The target is a ubiquitin-like domain-containing protein from jawed vertebrates (Gnathostomata).

Target sequence: MGDIYQIVVIGFRGEKKTVDVATSEDDFNKTTISAFKEKLMVKFPELKGAQFRMMFTDVQLEDTDTFSMRKILNKSTIFLIVRMPGGAAPAHTHTHTHPAG

Starting minibinder, 93 residues: SELDKLIDEYAKEMDKAMKKYGVSEEIRKAQTGYQAAVMRHMLGEDPSVETLKHILKILEVAVVENYSDNPELKNLLLSILKKYIDKMKKVLQ

Folding the sequences together gives this model.
Amino acid sequence: MGDIYQIVVIGFRGEKKTVDVATSEDDFNKTTISAFKEKLMVKFPELKGAQFRMMFTDVQLEDTDTFSMRKILNKSTIFLIVRMPGGAAPAHTHTHTHPAG
Amino acid sequence: SELDKLIDEYAKEMDKAMKKYGVSEEIRKAQTGYQAAVMRHMLGEDPSVETLKHILKILEVAVVENYSDNPELKNLLLSILKKYIDKMKKVLQ
């Protein structure tokens, strides 16, 4: 049975969730940020249709980055930043929750 | 802890500033909750001045992203953030 490689995510309301990414180190290292975003939407369905940024430490992650390029390791923490302008409702069609700023 | 108290004071002051400018309760709760969670998570892992530098950068991005269209409120929120980062630095030094 393979290992489970995971990322800890601090979501838009401050919720801490663990996201399963891969069952091998090689697959984990090759994971792109765009692929990881798709896995995130399973855990955070309110992100579907939203624009958001992802931060690892103090670096903003780009869609074409891989986990190895950014030295993201098993159980590293990624911080979501969802655009939620003050006084405006978020552009979600499936939920009523507002993303954290 | 002293850091936990400062995080709570920060969240309250941010909420008060946002409320003064008419930000809805739902948005204020979400944004201040997120910011406190970032601080608690990162300082819980490593309560250091270096960690505070990372927190500052993350939360500056969040404030700018959400308030670029309201420069007066944006600048007020950034000033509150910087004030509390400085207070936390003093606790850690």
């Amino acid at each position: 049975m393979g290992d489970i490689y995971q990322i800890v995510v601090i979501g838009f309301r401050g919720e801490k969730k663990t996201v399963d990414v891969a069952t091998s180190e090689d697959d984990f290292n090759k994971t792109t940020i765009s692929a990881f975003k798709e896995k995130l939407m399973v855990k955070f369905p309110e992100l579907k249709g939203a624009q958001f940024r992802m931060m690892f430490t103090d670096v903003q992650l780009e869609d074409t980055d891989t986990f190895s390029m950014r030295k993201i390791l098993n159980k590293s923490t990624i911080f979501l930043i969802v655009r939620m302008p003050g006084g405006a409702a978020p552009a979600h069609t499936h939920t009523h929750t507002h993303p954290a700023g | 802890s002293e850091l936990d108290k400062l995080i709570d004071e920060y969240a309250k002051e941010m909420d008060k500033a946002m409320k003064k400018y008419g930000v809805s309760e739902e948005i204020r709760k979400a944004q201040t909750g997120y910011q406190a969670a970032v601080m608690r998570h990162m300082l819980g892992e490593d309560p250091s001045v270096e960690t505070l530098k990372h927190i500052l950068k993350i939360l500056e991005v969040a404030v700018v992203e959400n308030y670029s269209d309201n420069p007066e409120l944006k600048n007020l929120l950034l000033s509150i953030l910087k004030k509390y980062i400085d207070k936390m630095k003093k606790v850690l030094q």

The site spanned a hydrophobic face of the target's strands, including I10, M55, F79 and I81, bordered by the charged R13, R53 and D58 and by a tail that includes R83 and M84. The binder met it mainly with helices 2 and 3. All structures and outcomes here are model predictions, and none was tested in the laboratory. Each step mutated the baseline, meaning the best design up to that point.

## Step 1: E26T + Y34Q

Both mutations lay in helix 2. Binder E26 had no steady partner, while Y34 rested against target I10, G11, F12 and L80 and hydrogen-bonded to the L80 backbone. The variant showed far poorer predicted binding and was dropped. It could not be placed reliably on the target. Losing the aromatic ring was the likelier cause, although the two mutations were not separated.

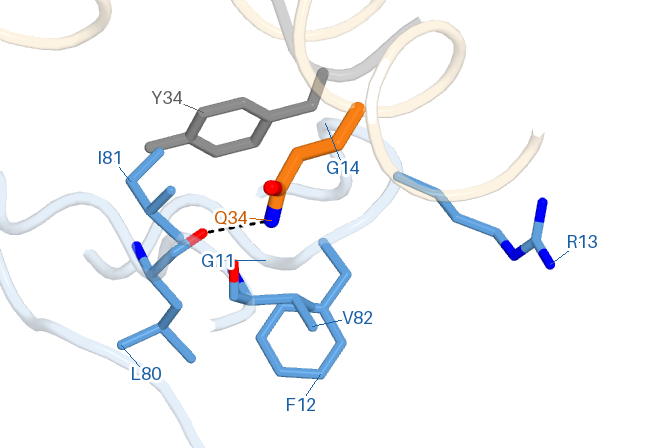
Y34Q near target F12, L80 and I81, with the old side chain in gray, the new one in orange and target residues in blue. The close-ups each come from a single predicted structure, whose polar contacts are dashed; only those that persist from model to model count as bonds in the text.

## Step 2: A62K

Binder A62, in helix 3, touched target I81. In short, A62K was expected to bind worse, and it was not kept. Lysine still met I81 and added a hydrogen bond to the target V82 backbone, but binder H54 lost its bond to target D58, and binder E65 its packing against target R83. A long, charged side chain may have fitted poorly beside this hydrophobic patch.

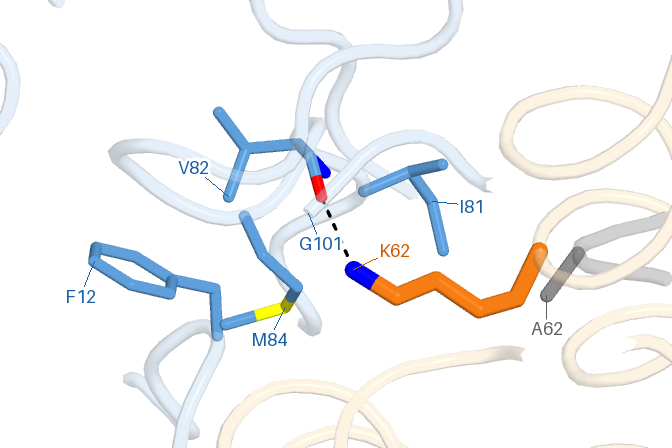
A62K beside target I81, V82 and M84.

## Step 3: A62Q

The same alanine, next to target I81, became glutamine. Against the target, this variant was predicted to outperform the baseline, and it took its place. Q62 kept the I81 contact, and binder N66 gained a hydrogen bond to the target V82 backbone, though some contacts with target M84 and G86 disappeared. A neutral amide perhaps filled the space without the cost of lysine's charge.

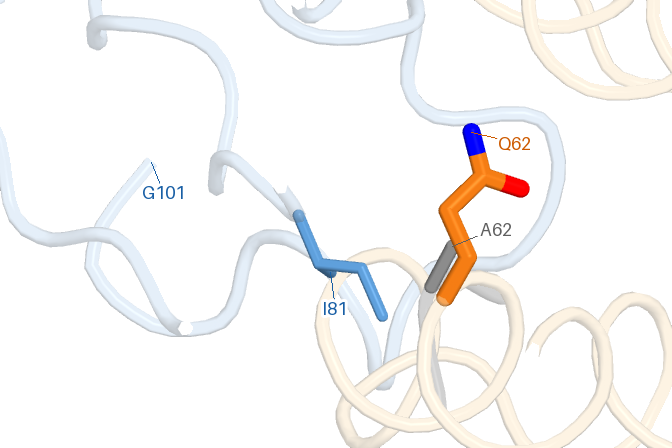
A62Q with target I81 and G101.

## Step 4: A30E

Binder A30, in helix 2, sat against target R13 and M84. With A30E, the modelled interaction was disfavoured, so alanine stayed. Glutamate touched only M84 and formed no salt bridge with R13. The binder shifted, breaking the bridge between its E26 and target R13 and loosening its Y34 from target I10 and L80. The larger, charged side chain probably disturbed the seating of the helix.

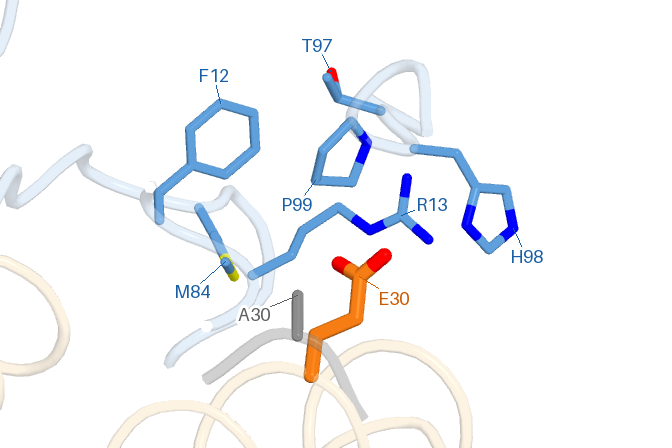
A30E near target F12, R13 and M84.

## Step 5: V23L

Binder V23, in the loop before helix 2, had no steady target contact in this baseline. The V23L variant showed essentially unchanged predicted binding and was not adopted. Leucine only grazed target G87, apparently too little to matter.

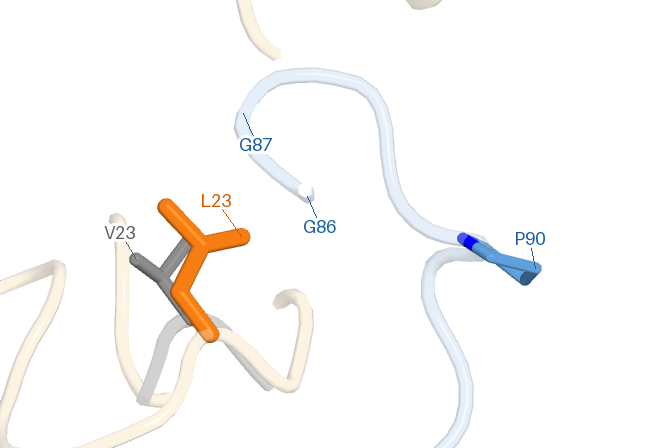
V23L beside target G86, G87 and P90.

## Step 6: I27S

Binder I27, early in helix 2, leaned on target M84. The forecast for I27S came down to little change in binding, and isoleucine was retained. Serine just brushed target M84 and G87, while binder V23 and Y67 picked up target G87 and A88, respectively. The tail may have rearranged enough to offset the lost packing.

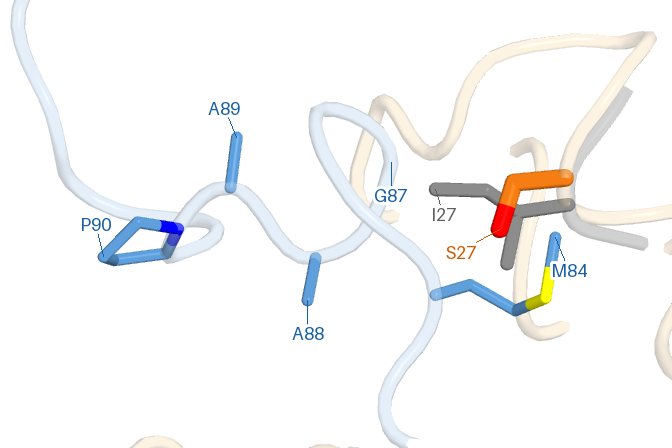
I27S with target M84, G87 and A88.

## Step 7: E65D

Binder E65, in helix 3, lay against target R53, I81 and R83, with a salt bridge to R53 and a hydrogen bond from its own backbone to R83. In the model, E65D performed on par with the baseline, which stood. The shorter aspartate gave up packing against I81 and R83 but kept both polar links, suggesting that these mattered more than side-chain length.

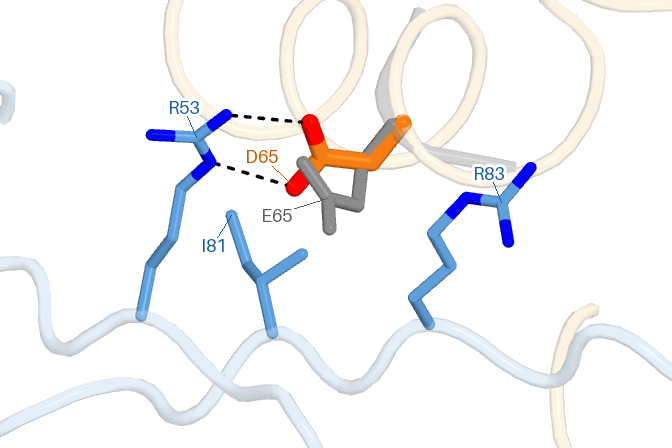
E65D among target R53, I81 and R83.

## Step 8: I58M

Binder I58, in helix 3, nestled against target M55, T57 and F79. Under I58M, interaction with the target was predicted to weaken, and the mutation was dropped. Methionine touched target T57, D58 and F79 but left M55. Binder Y34 also lost target I10, G11 and its hydrogen bond to L80. The branched, less flexible isoleucine probably held both helices in a better position.

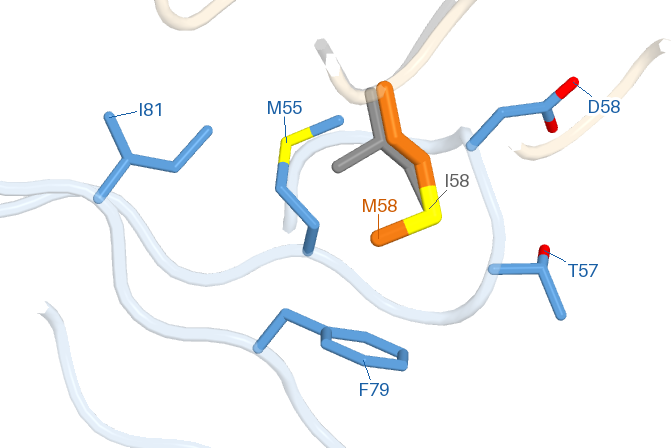
I58M beside target M55, T57, D58 and F79.

## Step 9: Y34F

In this baseline, binder Y34 contacted target I10, G11, F12, G14 and L80 and hydrogen-bonded to the L80 backbone. The Y34F variant showed better predicted binding and was carried forward with A62Q. Phenylalanine gave up that bond but kept target I10, F12 and L80 and added F79 and I81. Removing the hydroxyl likely let the ring settle more fully into the hydrophobic patch.

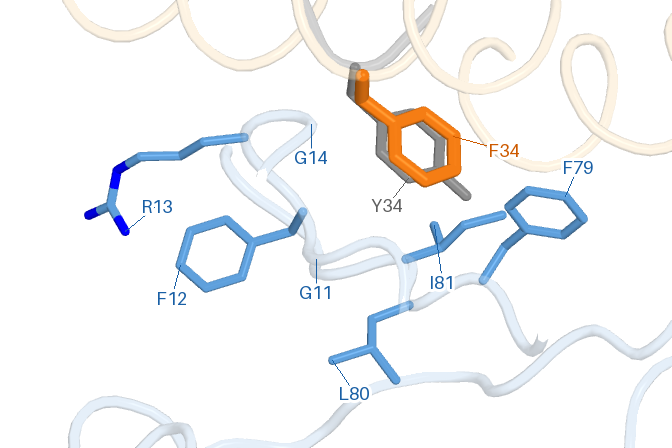
Y34F among target F12, F79, L80 and I81.

## Step 10: M42A + E45K

Late in helix 2, binder M42 touched target F79, and binder E45 had no lasting contact. Put briefly, the pair was expected to improve binding, and both mutations joined the baseline. A42 made no steady contact, and K45 only skimmed target K75 and T77. Binder I58 gained packing with target M55, while binder H54 and K57 lost their polar links to target D58. These mixed changes did not clearly explain the gain, and neither mutation could be credited alone.

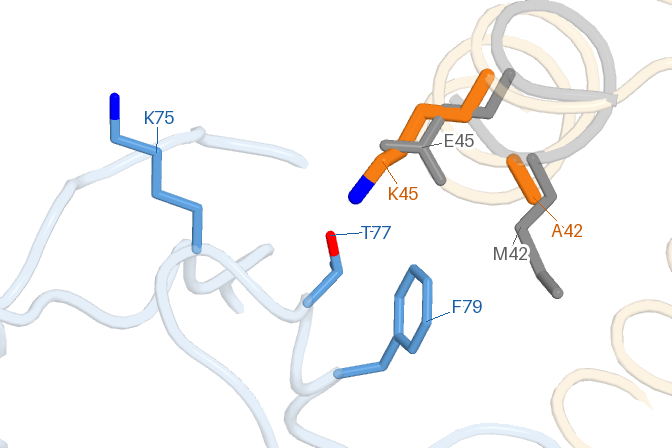
M42A + E45K near target K75, T77 and F79.

## Step 11: V23I

Binder loop residue V23 still lacked a steady partner. V23I was computed to perform about as well as the baseline, so valine stayed. Isoleucine found no lasting contact either, which, together with the leucine result, suggested that this position contributed little.

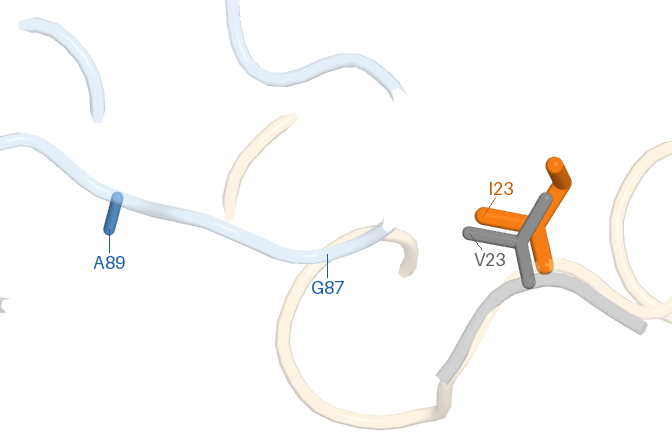
V23I with target G87 and A89.

## Step 12: F34R

Binder F34 was surrounded by target I10, G11, F12, F79, L80 and I81. With F34R, the predicted interaction was strongly disfavoured, and phenylalanine was kept. Arginine hydrogen-bonded to the backbones of target G11 and L80 but packed only against F12. The new bonds probably could not repay the lost ring contacts and the cost of placing a charge in a hydrophobic patch.

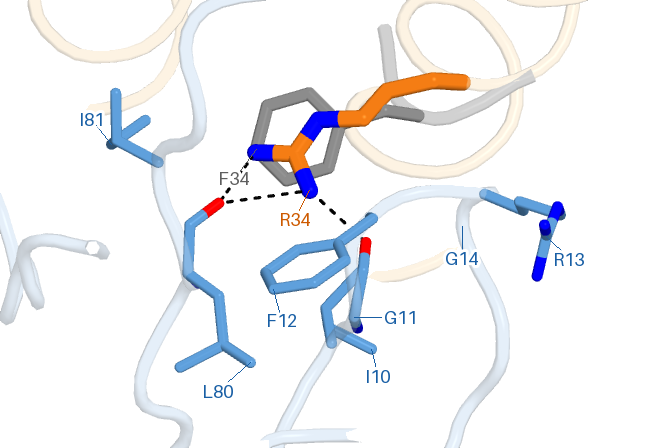
F34R among target I10, G11, F12 and L80.

## Step 13: A37N

Binder A37, in helix 2, lay against target G14. The A37N variant showed poorer modelled binding and was set aside. Asparagine kept that contact and added a hydrogen bond to the G14 backbone, while binder A30 lost target M84. Glycine lets a helix approach closely, and the bulkier residue may have disturbed that fit.

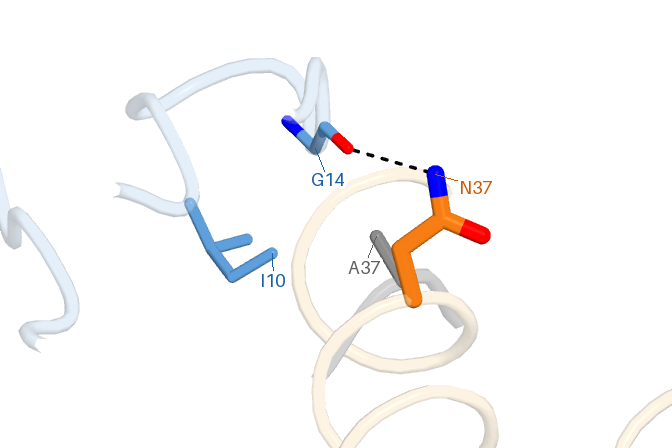
A37N beside target I10 and G14.

## Step 14: I27Q + E65P

Binder I27 touched target M84 and G86, while binder E65 engaged target R53, I81 and R83. The prediction, in short, was much worse binding, and neither mutation was kept. Q27 met target G87, P65 had no steady contact, and the salt bridge from binder D69 to target R83 vanished. Proline was the likelier culprit, since it lacks both the charge and the backbone NH and can distort a helix, but it was not tried alone.

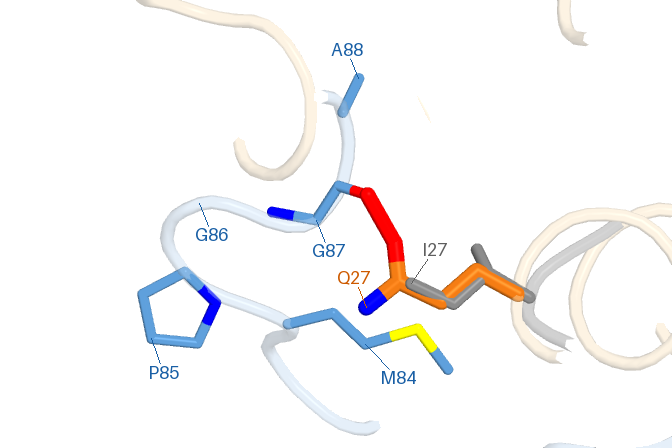
I27Q near target M84, G86 and G87.

## Step 15: V38P

Binder V38, in the middle of helix 2, rested on target F79. Against the target, V38P was predicted to fall far below the baseline and was discarded. No reliable bound arrangement emerged. Proline probably disrupted the helix that presents binder F34, A37 and H41, so the result said little about valine's own contact.

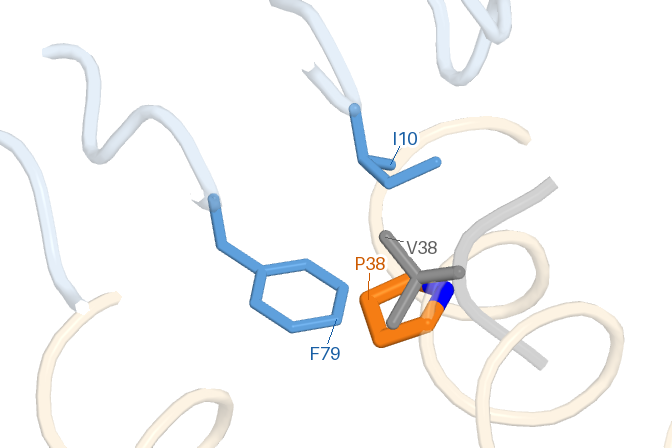
V38P with target I10 and F79.

## Step 16: F34A + D69N

Binder F34 filled the patch around target I10, F12 and F79, and binder D69, in the loop after helix 3, formed a salt bridge with target R83. Under this pair, the computed interaction was heavily disfavoured, and the baseline stood. The binder shifted, with A34 touching target G11 and R13 and bonding backbone to backbone with R13. N69 only brushed target A89. Loss of the ring fitted the earlier results at position 34, though the missing D69 bridge may also have contributed.

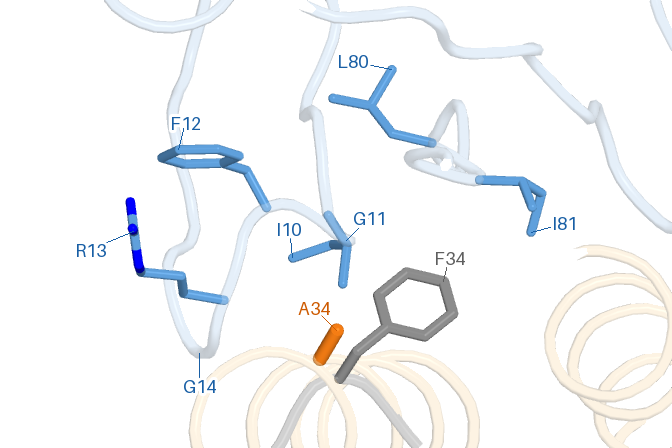
F34A among target I10, G11, F12 and R13.

## Step 17: Y21Q

Binder Y21, in helix 1, made only glancing contact with target A89. The Y21Q variant showed about the same predicted binding and was not adopted. Glutamine had no steady partner, and changes elsewhere, including a salt bridge from binder E26 to target R13, brought no evident benefit. The position was probably too peripheral to matter.

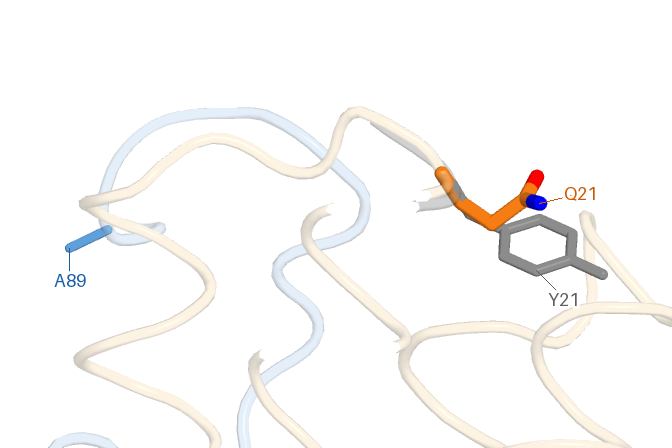
Y21Q beside target A89.

## The resulting design

The best design carried A62Q + Y34F + M42A + E45K. It was predicted to bind far better than the starting design, and its interface was modelled with confidence.

Final sequence: SELDKLIDEYAKEMDKAMKKYGVSEEIRKAQTGFQAAVMRHALGKDPSVETLKHILKILEVQVVENYSDNPELKNLLLSILKKYIDKMKKVLQ

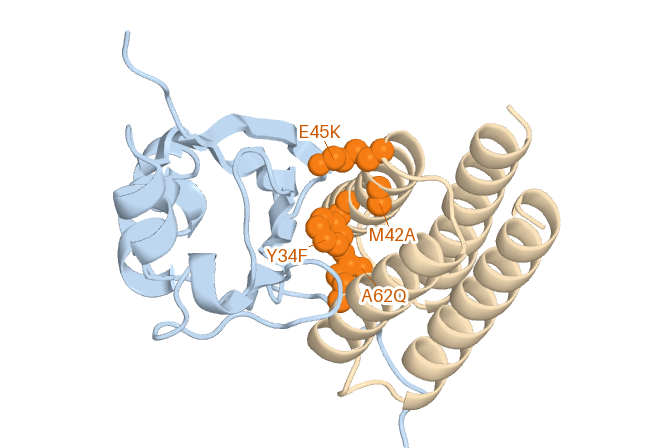
The whole final complex, with the target in pale blue, the binder in pale orange and the side chains that differ from the start as orange spheres.

The predictions favoured an aromatic ring at binder position 34, against target I10, F12, F79, L80 and I81, with phenylalanine preferred to tyrosine. Nearby, they favoured small alanines at binder positions 30 and 37. Binder V38, I58 and V61 covered the rest of the hydrophobic face, and binder H41 hydrogen-bonded to target T77. Isoleucine fared better than methionine at binder position 58, and glutamine better than alanine or lysine at 62. A42 and K45 were supported only as a pair.

At the rim, the favoured designs kept an acidic residue at binder position 65, either glutamate or aspartate, for target R53, along with binder D69 for target R83. Binder positions 21, 23 and 27 tolerated the single mutations tried without gaining from them. The predictions argued against proline in the contacting helices, loss of the ring at 34 and larger polar residues at 30 or 37. They also gave no reason to trade packing for an extra hydrogen bond, since binder K62, R34 and N37 each bonded to the target's backbone and each lowered predicted binding.